# Shaping a minibinder for TolB

The target is TolB, a periplasmic protein of the bacterial Tol-Pal system; the sequence here may cover just one domain.

Target sequence: MPLEGSSQQLPAPPAGVQQRRLTHSRGVALQPRHWLRAAPDGSQIAFLMADAAEVIQLWTVSPNGGEPRQITRLSHSIQSAFSWHPDGQAIAFICDNSVMRCDVESGACQRLTRRTEEAPSGDAVVWSPDGTQIAYMREVNGWRQLFTVAAVTA

The starting design is a 72-residue minibinder: HKKRMVWVFIMLKPKEDEEKKFDAFWLSEFPASEDEEENEARSQEIVSVAQAGLPEDREIIGFTETVVVIEN

Computed backbone of the complex, before any changes:
């Protein structure tokens, strides 16, 4: 079950702006600017939140608000920012020191890189525009280097 | 047909909470203009209005904006 957020309201927005609260659940931000990310078609919004076992999972909520739906049921907390596949059907992230992808509808996750002793960088996990590869970063000899891995669907 | 909307997310945190967690997040939306500077200015106004009227015990821990294309 998600952690309950506050009941607070924001002040009225400027004219011409529609404003609403999306959830009453507490989320987390692991990296700058990765708080909430809309699906490409605007149909849902993904964010990170701890489950009852305090494991940080991926969740979605309607842009109209309501109860968040838990997507992932991983045994380790997500360690990174995340990004939507261009078709809106998958999300990529770092978990258990590896690059993973998760199917949004089913919640099925796939490990794409081998688990390593140190995690890939948590602030840059990005799909290629055609959705066939995922870029990520690692520190090599004190410098961040860019890597890619094929996005495998099964 | 499609329409372009600017979505501004605003996340609140209790001032005394030192963790990077938020306990409320909001969506403000308005139709996107072709003038990107106007979209940015309106987004900044939204955040400023929220900042000015925040409950005393809360702070905006972050905000972000994006343009979405929505089919009707």
């Amino acid at each position: 079950m998600p952690l309950e957020g506050s009941s607070q309201q924001l002040p009225a927005p400027p004219a011409g702006v529609q404003q609403r609260r999306l959830t009453h659940s507490r989320g987390v931000a692991l990296q700058p600017r990765h708080w909430l990310r809309a699906a490409p078609d605007g149909s849902q919004i993904a964010f990170l939140m701890a489950d009852a076992a305090e494991v940080i999972q991926l969740w979605t909520v309607s842009p109209n608000g309501g109860e968040p739906r838990q997507i992932t049921r991983l045994s380790h907390s997500i360690q990174s920012a995340f990004s939507w596949h261009p078709d809106g059907q998958a999300i990529a992230f770092i978990c258990d020191n590896s690059v993973m992808r998760c199917d949004v509808e089913s919640g099925a996750c796939q490990r794409l890189t081998r688990r390593t002793e140190e995690a890939p960088s948590g602030d840059a996990v990005v799909w290629s525009p055609d959705g066939t590869q995922i870029a990520y970063m690692r520190e090599v000899n004190g410098w961040r280097q860019l890597f890619t891995v094929a996005a495998v669907t099964a | 047909h499609k329409k372009r909307m600017v979505w501004v997310f605003i996340m609140l945190k209790p001032k005394e909470d030192e963790e990077k967690k938020f306990d409320a997040f909001w969506l403000s939306e308005f139709p996107a203009s072709e003038d990107e500077e106007e979209n940015e200015a309106r987004s900044q106004e939204i955040v400023s209005v929220a900042q000015a009227g925040l409950p005393e015990d809360r702070e905006i821990i972050g905000f972000t904006e994006t343009v979405v294309v929505i089919e009707n």

The site combines the target's N-terminal loop, a strand from Gln18 to Arg21, the following loops through Gly42, and neighbors including Ile45, Phe47 and Pro63. All structures and effects come from comparing computed models, not from measurement.

Each round mutates the incumbent, the best design so far. Mutated residues belong to the binder, and their contact partners to the target.

## Round 1

Problem: Binder Trp7, in the first strand, rests against target Ala38, Gly42, Ile45 and Pro63. What does W7N do?

Solution: It is predicted to weaken binding greatly and is dropped. The model cannot place the complex reliably, so Asn7's contacts are unknown. A small polar amide probably cannot replace a ring on this mostly nonpolar patch.

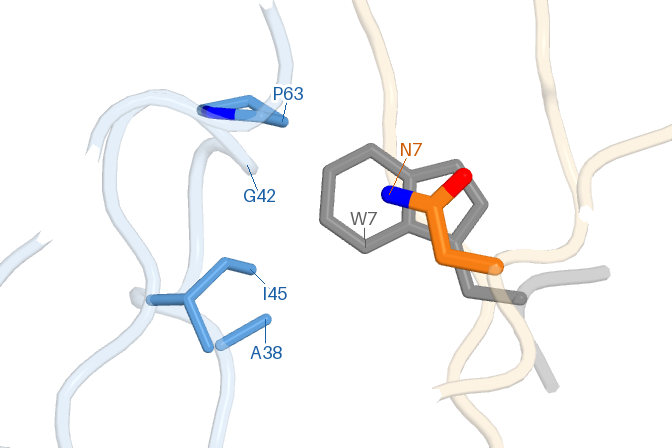
W7N near target Ala38, Gly42, Ile45 and Pro63, with the old side chain gray, the new one orange and target residues blue. Throughout, dashed lines are the polar contacts of just the one model drawn; only those that persist from model to model count as bonds in the text.

## Round 2

Problem: Binder Thr66, in the fifth strand, has no consistent target contact. How does T66Q fare?

Solution: It is predicted to strengthen binding and becomes the incumbent. Gln66 lies against target Arg37 and Ala38 and hydrogen-bonds to the Ala38 backbone, while binder Val68 gains contact with Gly42. The longer side chain likely brings a polar group within reach of the loop.

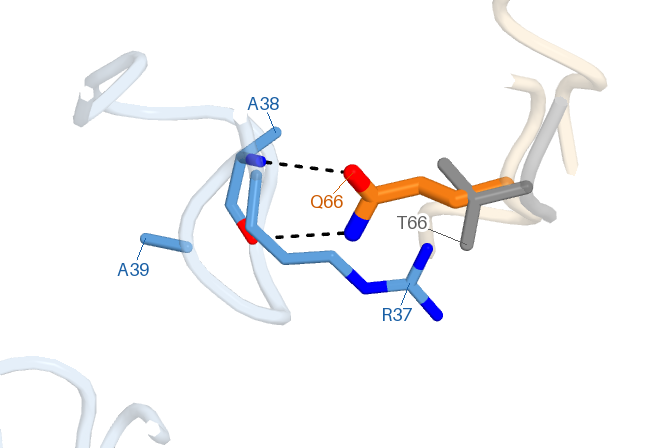
T66Q beside target Arg37, Ala38 and Ala39.

## Round 3

Problem: In the first strand, Phe9 contacts target Leu22, Leu36 and Ile45, while Ile10 grazes target Leu10. What follows from F9W with I10V?

Solution: The pair is expected to hurt badly and is discarded. Trp9 trades Leu22 for Ala38, and Val10 has no steady partner. The larger ring may fit this hydrophobic cluster poorly, though neither mutation is tested alone.

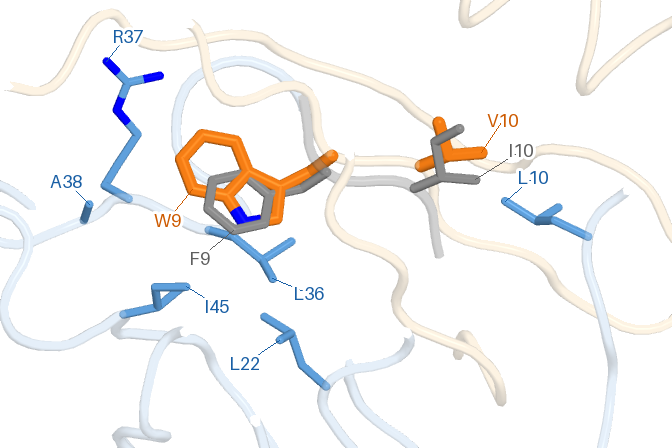
F9W and I10V with target Leu10, Leu22, Leu36, Ala38 and Ile45.

## Round 4

Problem: Trp26, in the fourth strand, spans target Gln9, Leu10 and Gln19 through Arg21. Helix residue Val49 touches Pro14; loop residues Leu54 and Arg58 skim the target's N-terminal segment. What do W26E, V49S, L54W and R58Q do together?

Solution: They underperform in silico, so the incumbent stays. Glu26 forms a salt bridge with Arg21 but keeps only that partner and Leu10. Ser49 loosens from Pro14, while Trp54 reaches Leu10 and Gln58 reaches Ser6. Lost nonpolar coverage may outweigh these gains.

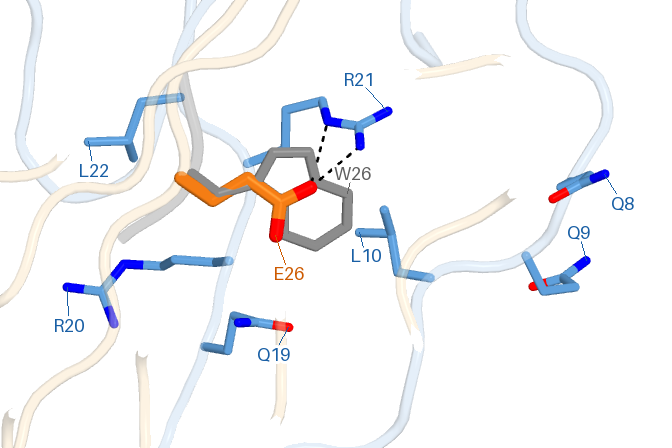
W26E near target Gln9, Leu10, Gln19, Arg20 and Arg21.

## Round 5

Problem: Besides Trp26's broad contact, helix residue Ile46 meets target Pro14 and Val17. In the fifth strand, Ile61 brushes Pro32 and Val69 shares a backbone hydrogen bond with Pro40. How do W26Y, I46V, I61F and V69W fare?

Solution: Predicted binding is essentially unchanged, and the set is not kept. Tyr26 covers Leu10, Arg20 and Arg21, Val46 retains both partners, and Phe61 reaches Ala29, but Trp69 loses the backbone bond. Another aromatic ring seems tolerable at 26.

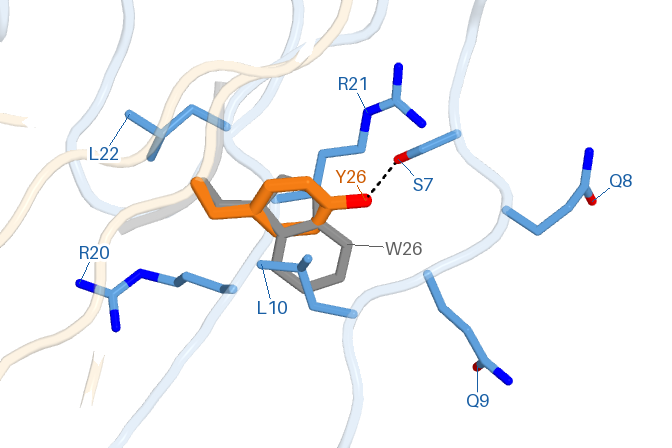
W26Y near target Leu10, Arg20 and Arg21.

## Round 6

Problem: Phe25 and Glu29 pair the fourth strand with the target backbone. Phe25 also contacts target Leu22, Thr23, Leu36 and Phe47, and Glu29 forms a salt bridge with Arg20. What do F25Y and E29H do?

Solution: They are predicted to destabilize the complex and are dropped. Tyr25 keeps the packing but loses a hydrogen bond involving Thr23. His29 touches Gln18 and offers Arg20 only a hydrogen bond. The missing charge pair or a hydroxyl in nonpolar surroundings could be responsible.

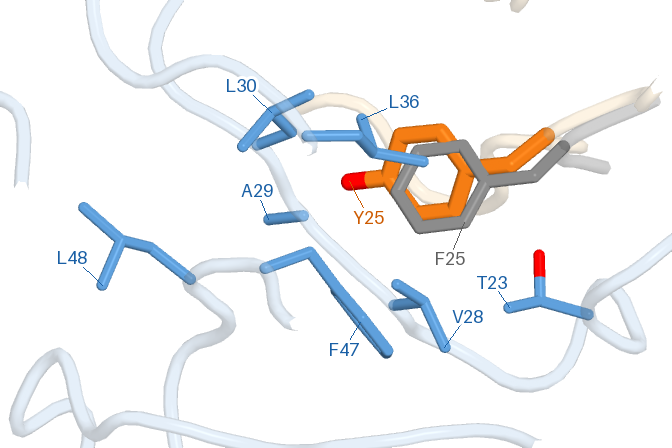
F25Y among target Thr23, Leu36 and Phe47.

## Round 7

Problem: Ile10 grazes target Leu10, loop residue Ala24 touches Arg21, Phe25 sits among Leu22, Thr23, Leu36 and Phe47, and Gln66 bonds to Ala38. What comes of I10L, A24Q, F25Y and Q66F?

Solution: Predicted binding weakens sharply, and the incumbent stands. Contacts at 10 and 24 are unchanged, but Tyr25 stops packing against Leu22 and Leu36. Phe66 touches only Ala38 and cannot supply the side-chain hydrogen bond. Either loss may contribute.

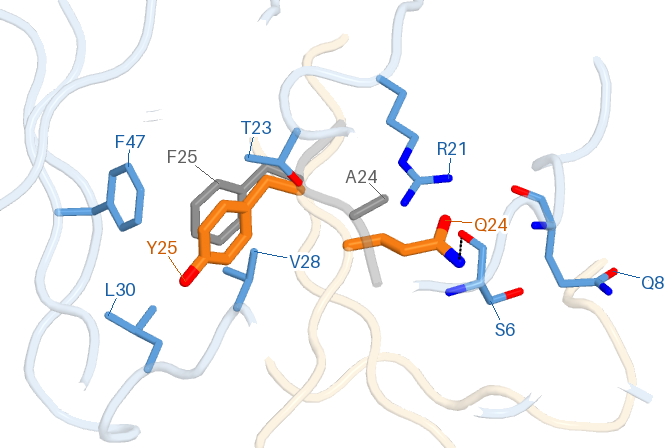
F25Y and A24Q near target Arg21, Thr23 and Phe47.

## Round 8

Problem: Trp26 bridges the target's N-terminal loop and strand, and helix residue Gly53 lightly touches Pro11. How do W26N and G53L fare?

Solution: The combination is expected to hurt and is set aside. Leu53 settles against Pro11, but Asn26 reaches only Leu10 and Arg21, and binder Val49 leaves Pro14. As with glutamate, a smaller polar residue at 26 probably covers too little.

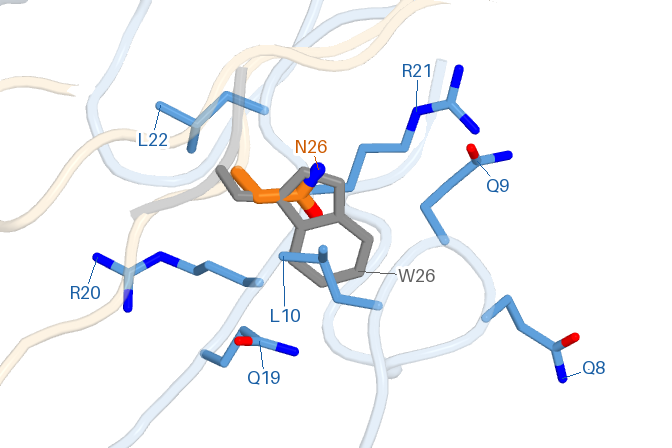
W26N near target Gln9, Leu10, Gln19, Arg20 and Arg21.

## Round 9

Problem: Trp7 covers target Ala38, Gly42, Ile45 and Pro63, and helix residue Arg42 hydrogen-bonds to the Ala15 backbone. Third-strand Lys20 touches Pro32, which Ile61 also brushes. What do W7Y, K20G, R42L and I61L do?

Solution: They outperform in silico, and all four enter the incumbent. Tyr7 gives up Ile45 but hydrogen-bonds to the Gly42 backbone. Gly20 makes a backbone bond with Ala29, Leu42 meets Pro14 and Val17, and Leu61 skims Ala29 and Trp35. Retaining a ring at 7 and adding nonpolar helix contact plausibly help, but the credit cannot be divided.

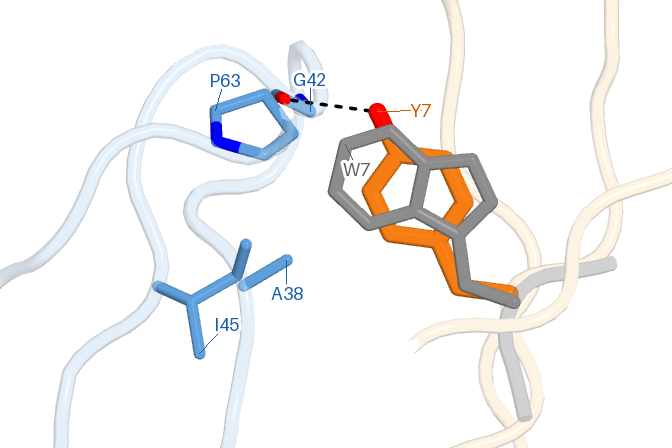
W7Y against target Ala38, Gly42, Ile45 and Pro63.

## Round 10

Problem: Third-strand Phe22 lies against target Gly27 and Val28, and fifth-strand Glu65 has a backbone hydrogen bond with Arg37. What is the effect of F22V with E65R?

Solution: The design performs about equally in silico and is not adopted. Val22 loses the packing but keeps a backbone bond to Gly27; Arg65 only grazes Arg37. Gains elsewhere, including binder Phe9 against Leu22, may compensate.

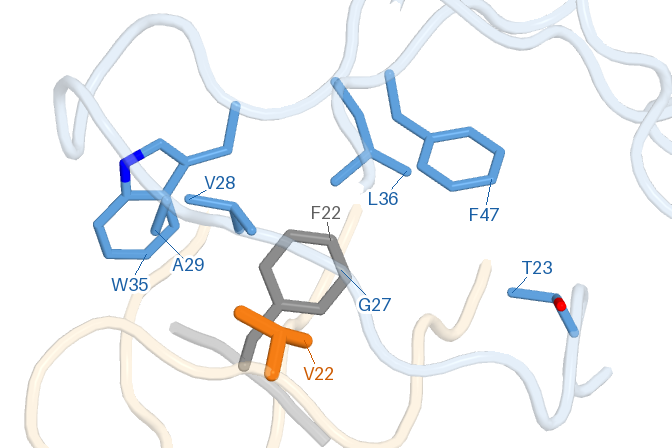
F22V beside target Gly27 and Val28.

## Round 11

Problem: Phe22 covers target Gly27 and Val28, while Gln66 contacts Arg37 and bonds to the Ala38 backbone. How do F22L and Q66W fare?

Solution: They are predicted to destabilize the complex severely and are rejected. Leu22 shifts its packing to Ala29. Trp66 spreads across Leu36 through Ala38 without the hydrogen bond, and binder Tyr7 loses Gly42. Since valine seemed tolerable at 22, bulk at 66 is the likelier cause.

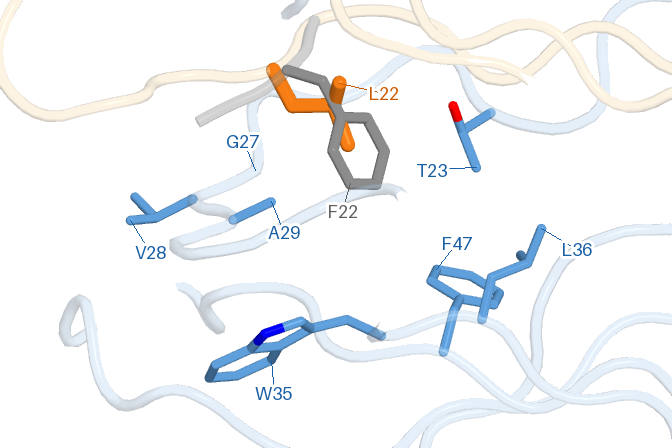
F22L near target Gly27, Val28 and Ala29.

## Round 12

Problem: In the first strand, Met11 touches target Trp35 and Leu36, and Leu12 touches Gln8. Third-strand Lys21 meets Arg26 and Val28; Phe25 contacts Leu22, Thr23, Leu36, Ile45 and Phe47. What do M11V, L12I, K21E and F25P do?

Solution: Little changes in predicted binding, so the incumbent remains. Val11 keeps Trp35, Ile12 adds Leu10, and Glu21 only brushes Ser6. Pro25 retains Thr23 and Leu22, including the backbone bond to the latter. The contacts do not explain why losing so much packing costs so little.

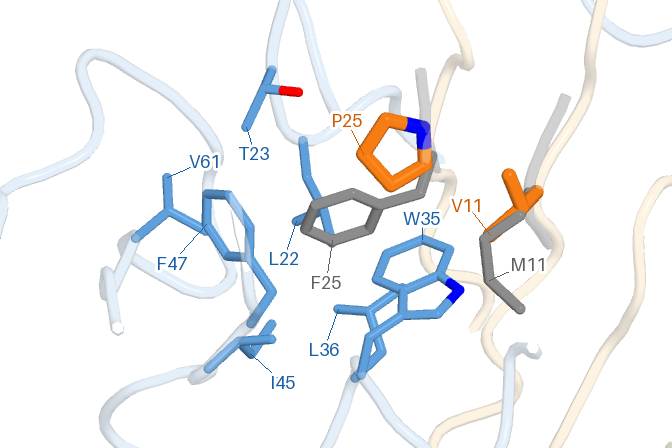
F25P and M11V near target Leu22, Thr23, Trp35 and Leu36.

## Round 13

Problem: Met11 rests against target Trp35 and Leu36, and Val69 bonds to Pro40 through the backbone. What follows from M11K with V69T?

Solution: The pair is predicted to stabilize the complex and is carried forward. Lys11 keeps Trp35 and hydrogen-bonds to the Gln31 backbone, while Thr69 preserves the Pro40 bond. Lysine's long chain and polar tip may suit this loop. However, the pose also shifts and binder Asp17 gains a salt bridge with Arg21, so the cause is uncertain.

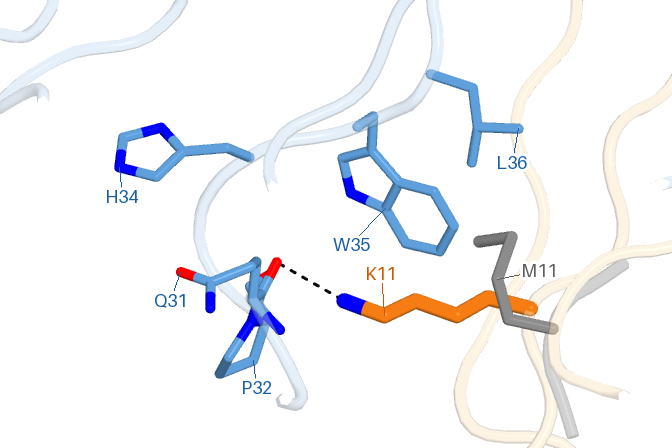
M11K beside target Gln31, Trp35 and Leu36.

## Round 14

Problem: Helix residue Glu45 lies against target Pro14. What does E45D, which removes one methylene group, do?

Solution: It is expected to hurt substantially and is dropped. Asp45 hardly reaches Pro14, and distant links disappear, including binder Lys11 to Gln31 and Asp17 to Arg21. With charge unchanged, the likely causes are shorter reach and aspartate's poorer fit in helices.

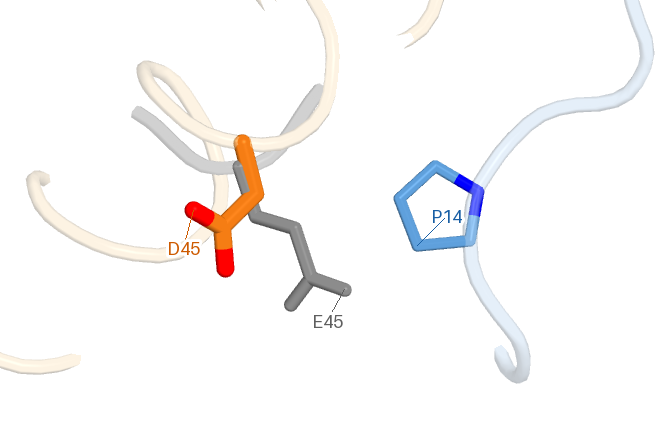
E45D next to target Pro14.

## Round 15

Problem: Loop residue Glu18 has no steady partner, while Glu29 bonds to the target's Gln18 backbone and pairs with Arg20. How do E18W and E29Q fare?

Solution: Binding is predicted to weaken, and neither is kept. Trp18 finds no partner, and Gln29 retains the backbone bond but loses the salt bridge. Together with the histidine result, this suggests that Arg20 prefers an acidic neighbor.

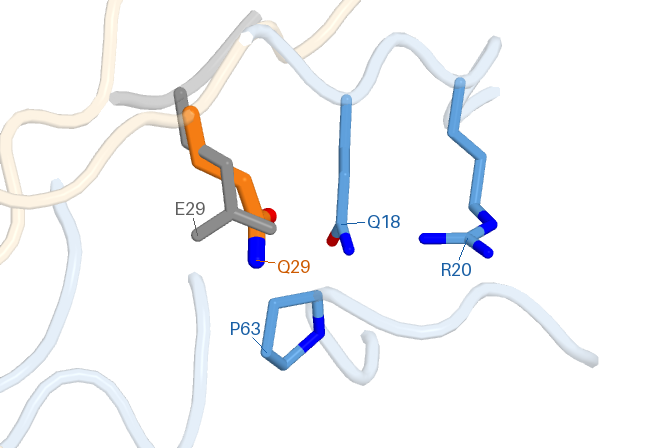
E29Q near target Gln18 and Arg20.

## Round 16

Problem: Second-strand Asp17 pairs with target Arg21, and Phe25 contacts Leu22, Thr23, Leu36 and Phe47. Glu65 grazes Arg37, and Thr69 bonds to Pro40. What do D17N, F25Y, E65L and T69L do?

Solution: They underperform markedly in silico and are discarded. Asn17 and Leu65 lack steady contacts, while Leu69 keeps its backbone bond. Tyr25 holds its hydrogen bonds but packs only against Leu36. The lost salt bridge and a poorly accommodated hydroxyl are both plausible causes.

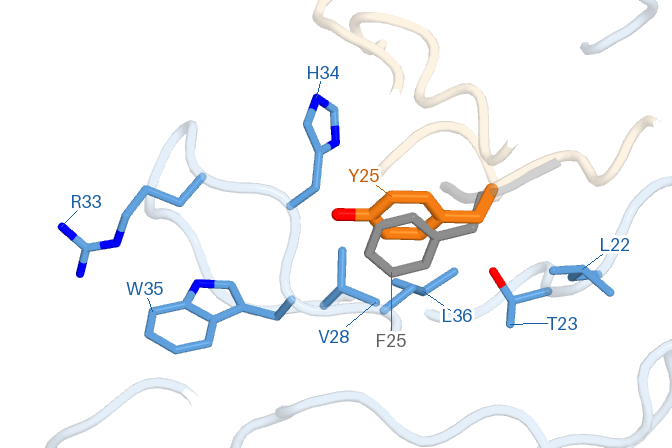
F25Y near target Leu22, Thr23 and Leu36.

## Round 17

Problem: Phe22 covers target Gly27 and Val28, with backbone bonds to Arg21 and Ser25. Glu45 touches Pro14, helix residue Ala50 skims Pro11, and Leu61 meets Leu30. What comes of F22M, E45V, A50E and L61F?

Solution: A large loss of binding is predicted, so the incumbent holds. Glu50 hydrogen-bonds to Gln19, but Met22 merely rests against Ser25, and Val45 and Phe61 loosen from their partners. Several losses probably add up, with the one at 45 echoing the aspartate result.

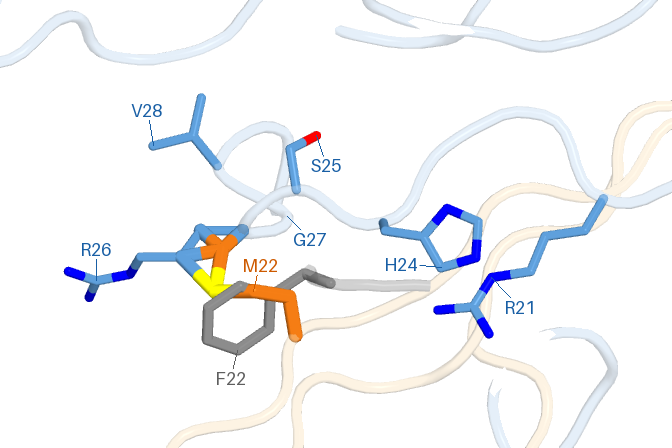
F22M near target Arg21, Ser25, Gly27 and Val28.

## Round 18

Problem: Second-strand Lys15 touches target Ser7, Glu18 has no steady partner, Val49 meets Pro14, and fifth-strand Thr64 meets Trp35. How do K15L, E18S, V49W and T64V fare?

Solution: The set is expected to hurt greatly and is dropped. Trp49 contacts Leu10 through Pro14 and Gln19, bonding to the Pro11 and Ala12 backbones. Leu15 only grazes Glu4, Ser18 stays free, and Val64 keeps Trp35. The contacts give no clear explanation, though binder Asp17 loses its salt bridge with Arg21.

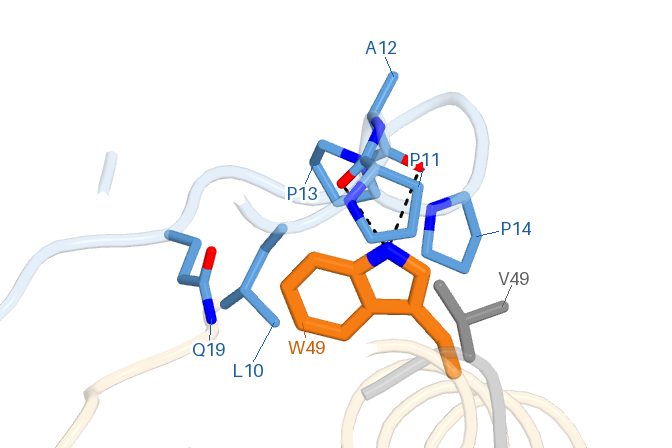
V49W beside target Leu10 through Pro14 and Gln19.

## What the predictions favor

The best design is the incumbent from round 13, carrying W7Y, M11K, K20G, R42L, I61L, T66Q and V69T. It far outperforms the start in silico, with a confidently modelled interface.

Final sequence: HKKRMVYVFIKLKPKEDEEGKFDAFWLSEFPASEDEEENEALSQEIVSVAQAGLPEDREILGFTEQVVTIEN

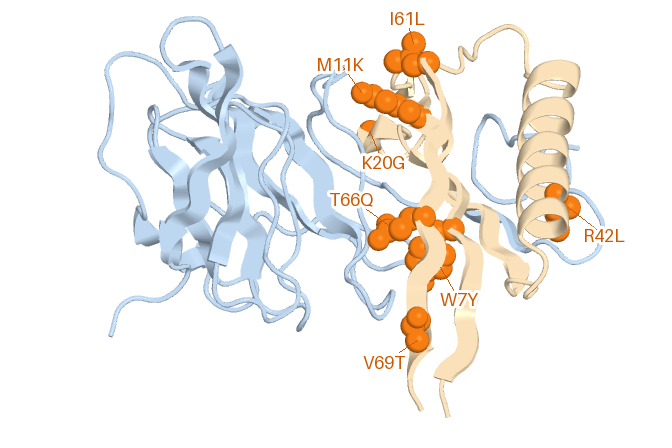
The final complex, with the target pale blue, the binder pale orange and side chains that differ from the start as orange spheres.

In these models, binder residues 25, 27 and 29 pair with the target's backbone from Gln18 to Leu22. The predictions favor an aromatic ring at 26 over target Leu10 and Arg21, and acidic residues at 29 and 17 facing Arg20 and Arg21.

Around target Leu22, Leu36 and Ile45, they favor a ring at binder position 7 and phenylalanine at 9. Phenylalanine also suits 25, although proline appears tolerated in combination. Long side chains with polar tips, Gln66 and possibly Lys11, reach the target's loop backbone. Target Pro14 and Val17 suit nonpolar helix residues at 42, 46 and 49, with full-length glutamate at 45.

The clearest changes to avoid are asparagine at 7 and aspartate at 45, each tested alone. Combined mutations also argue against tyrosine at 25, small polar residues at 26, neutral residues at 17 or 29, aromatics at 66, and tryptophan at 9 or 49. Extra contact alone does not ensure stronger predicted binding.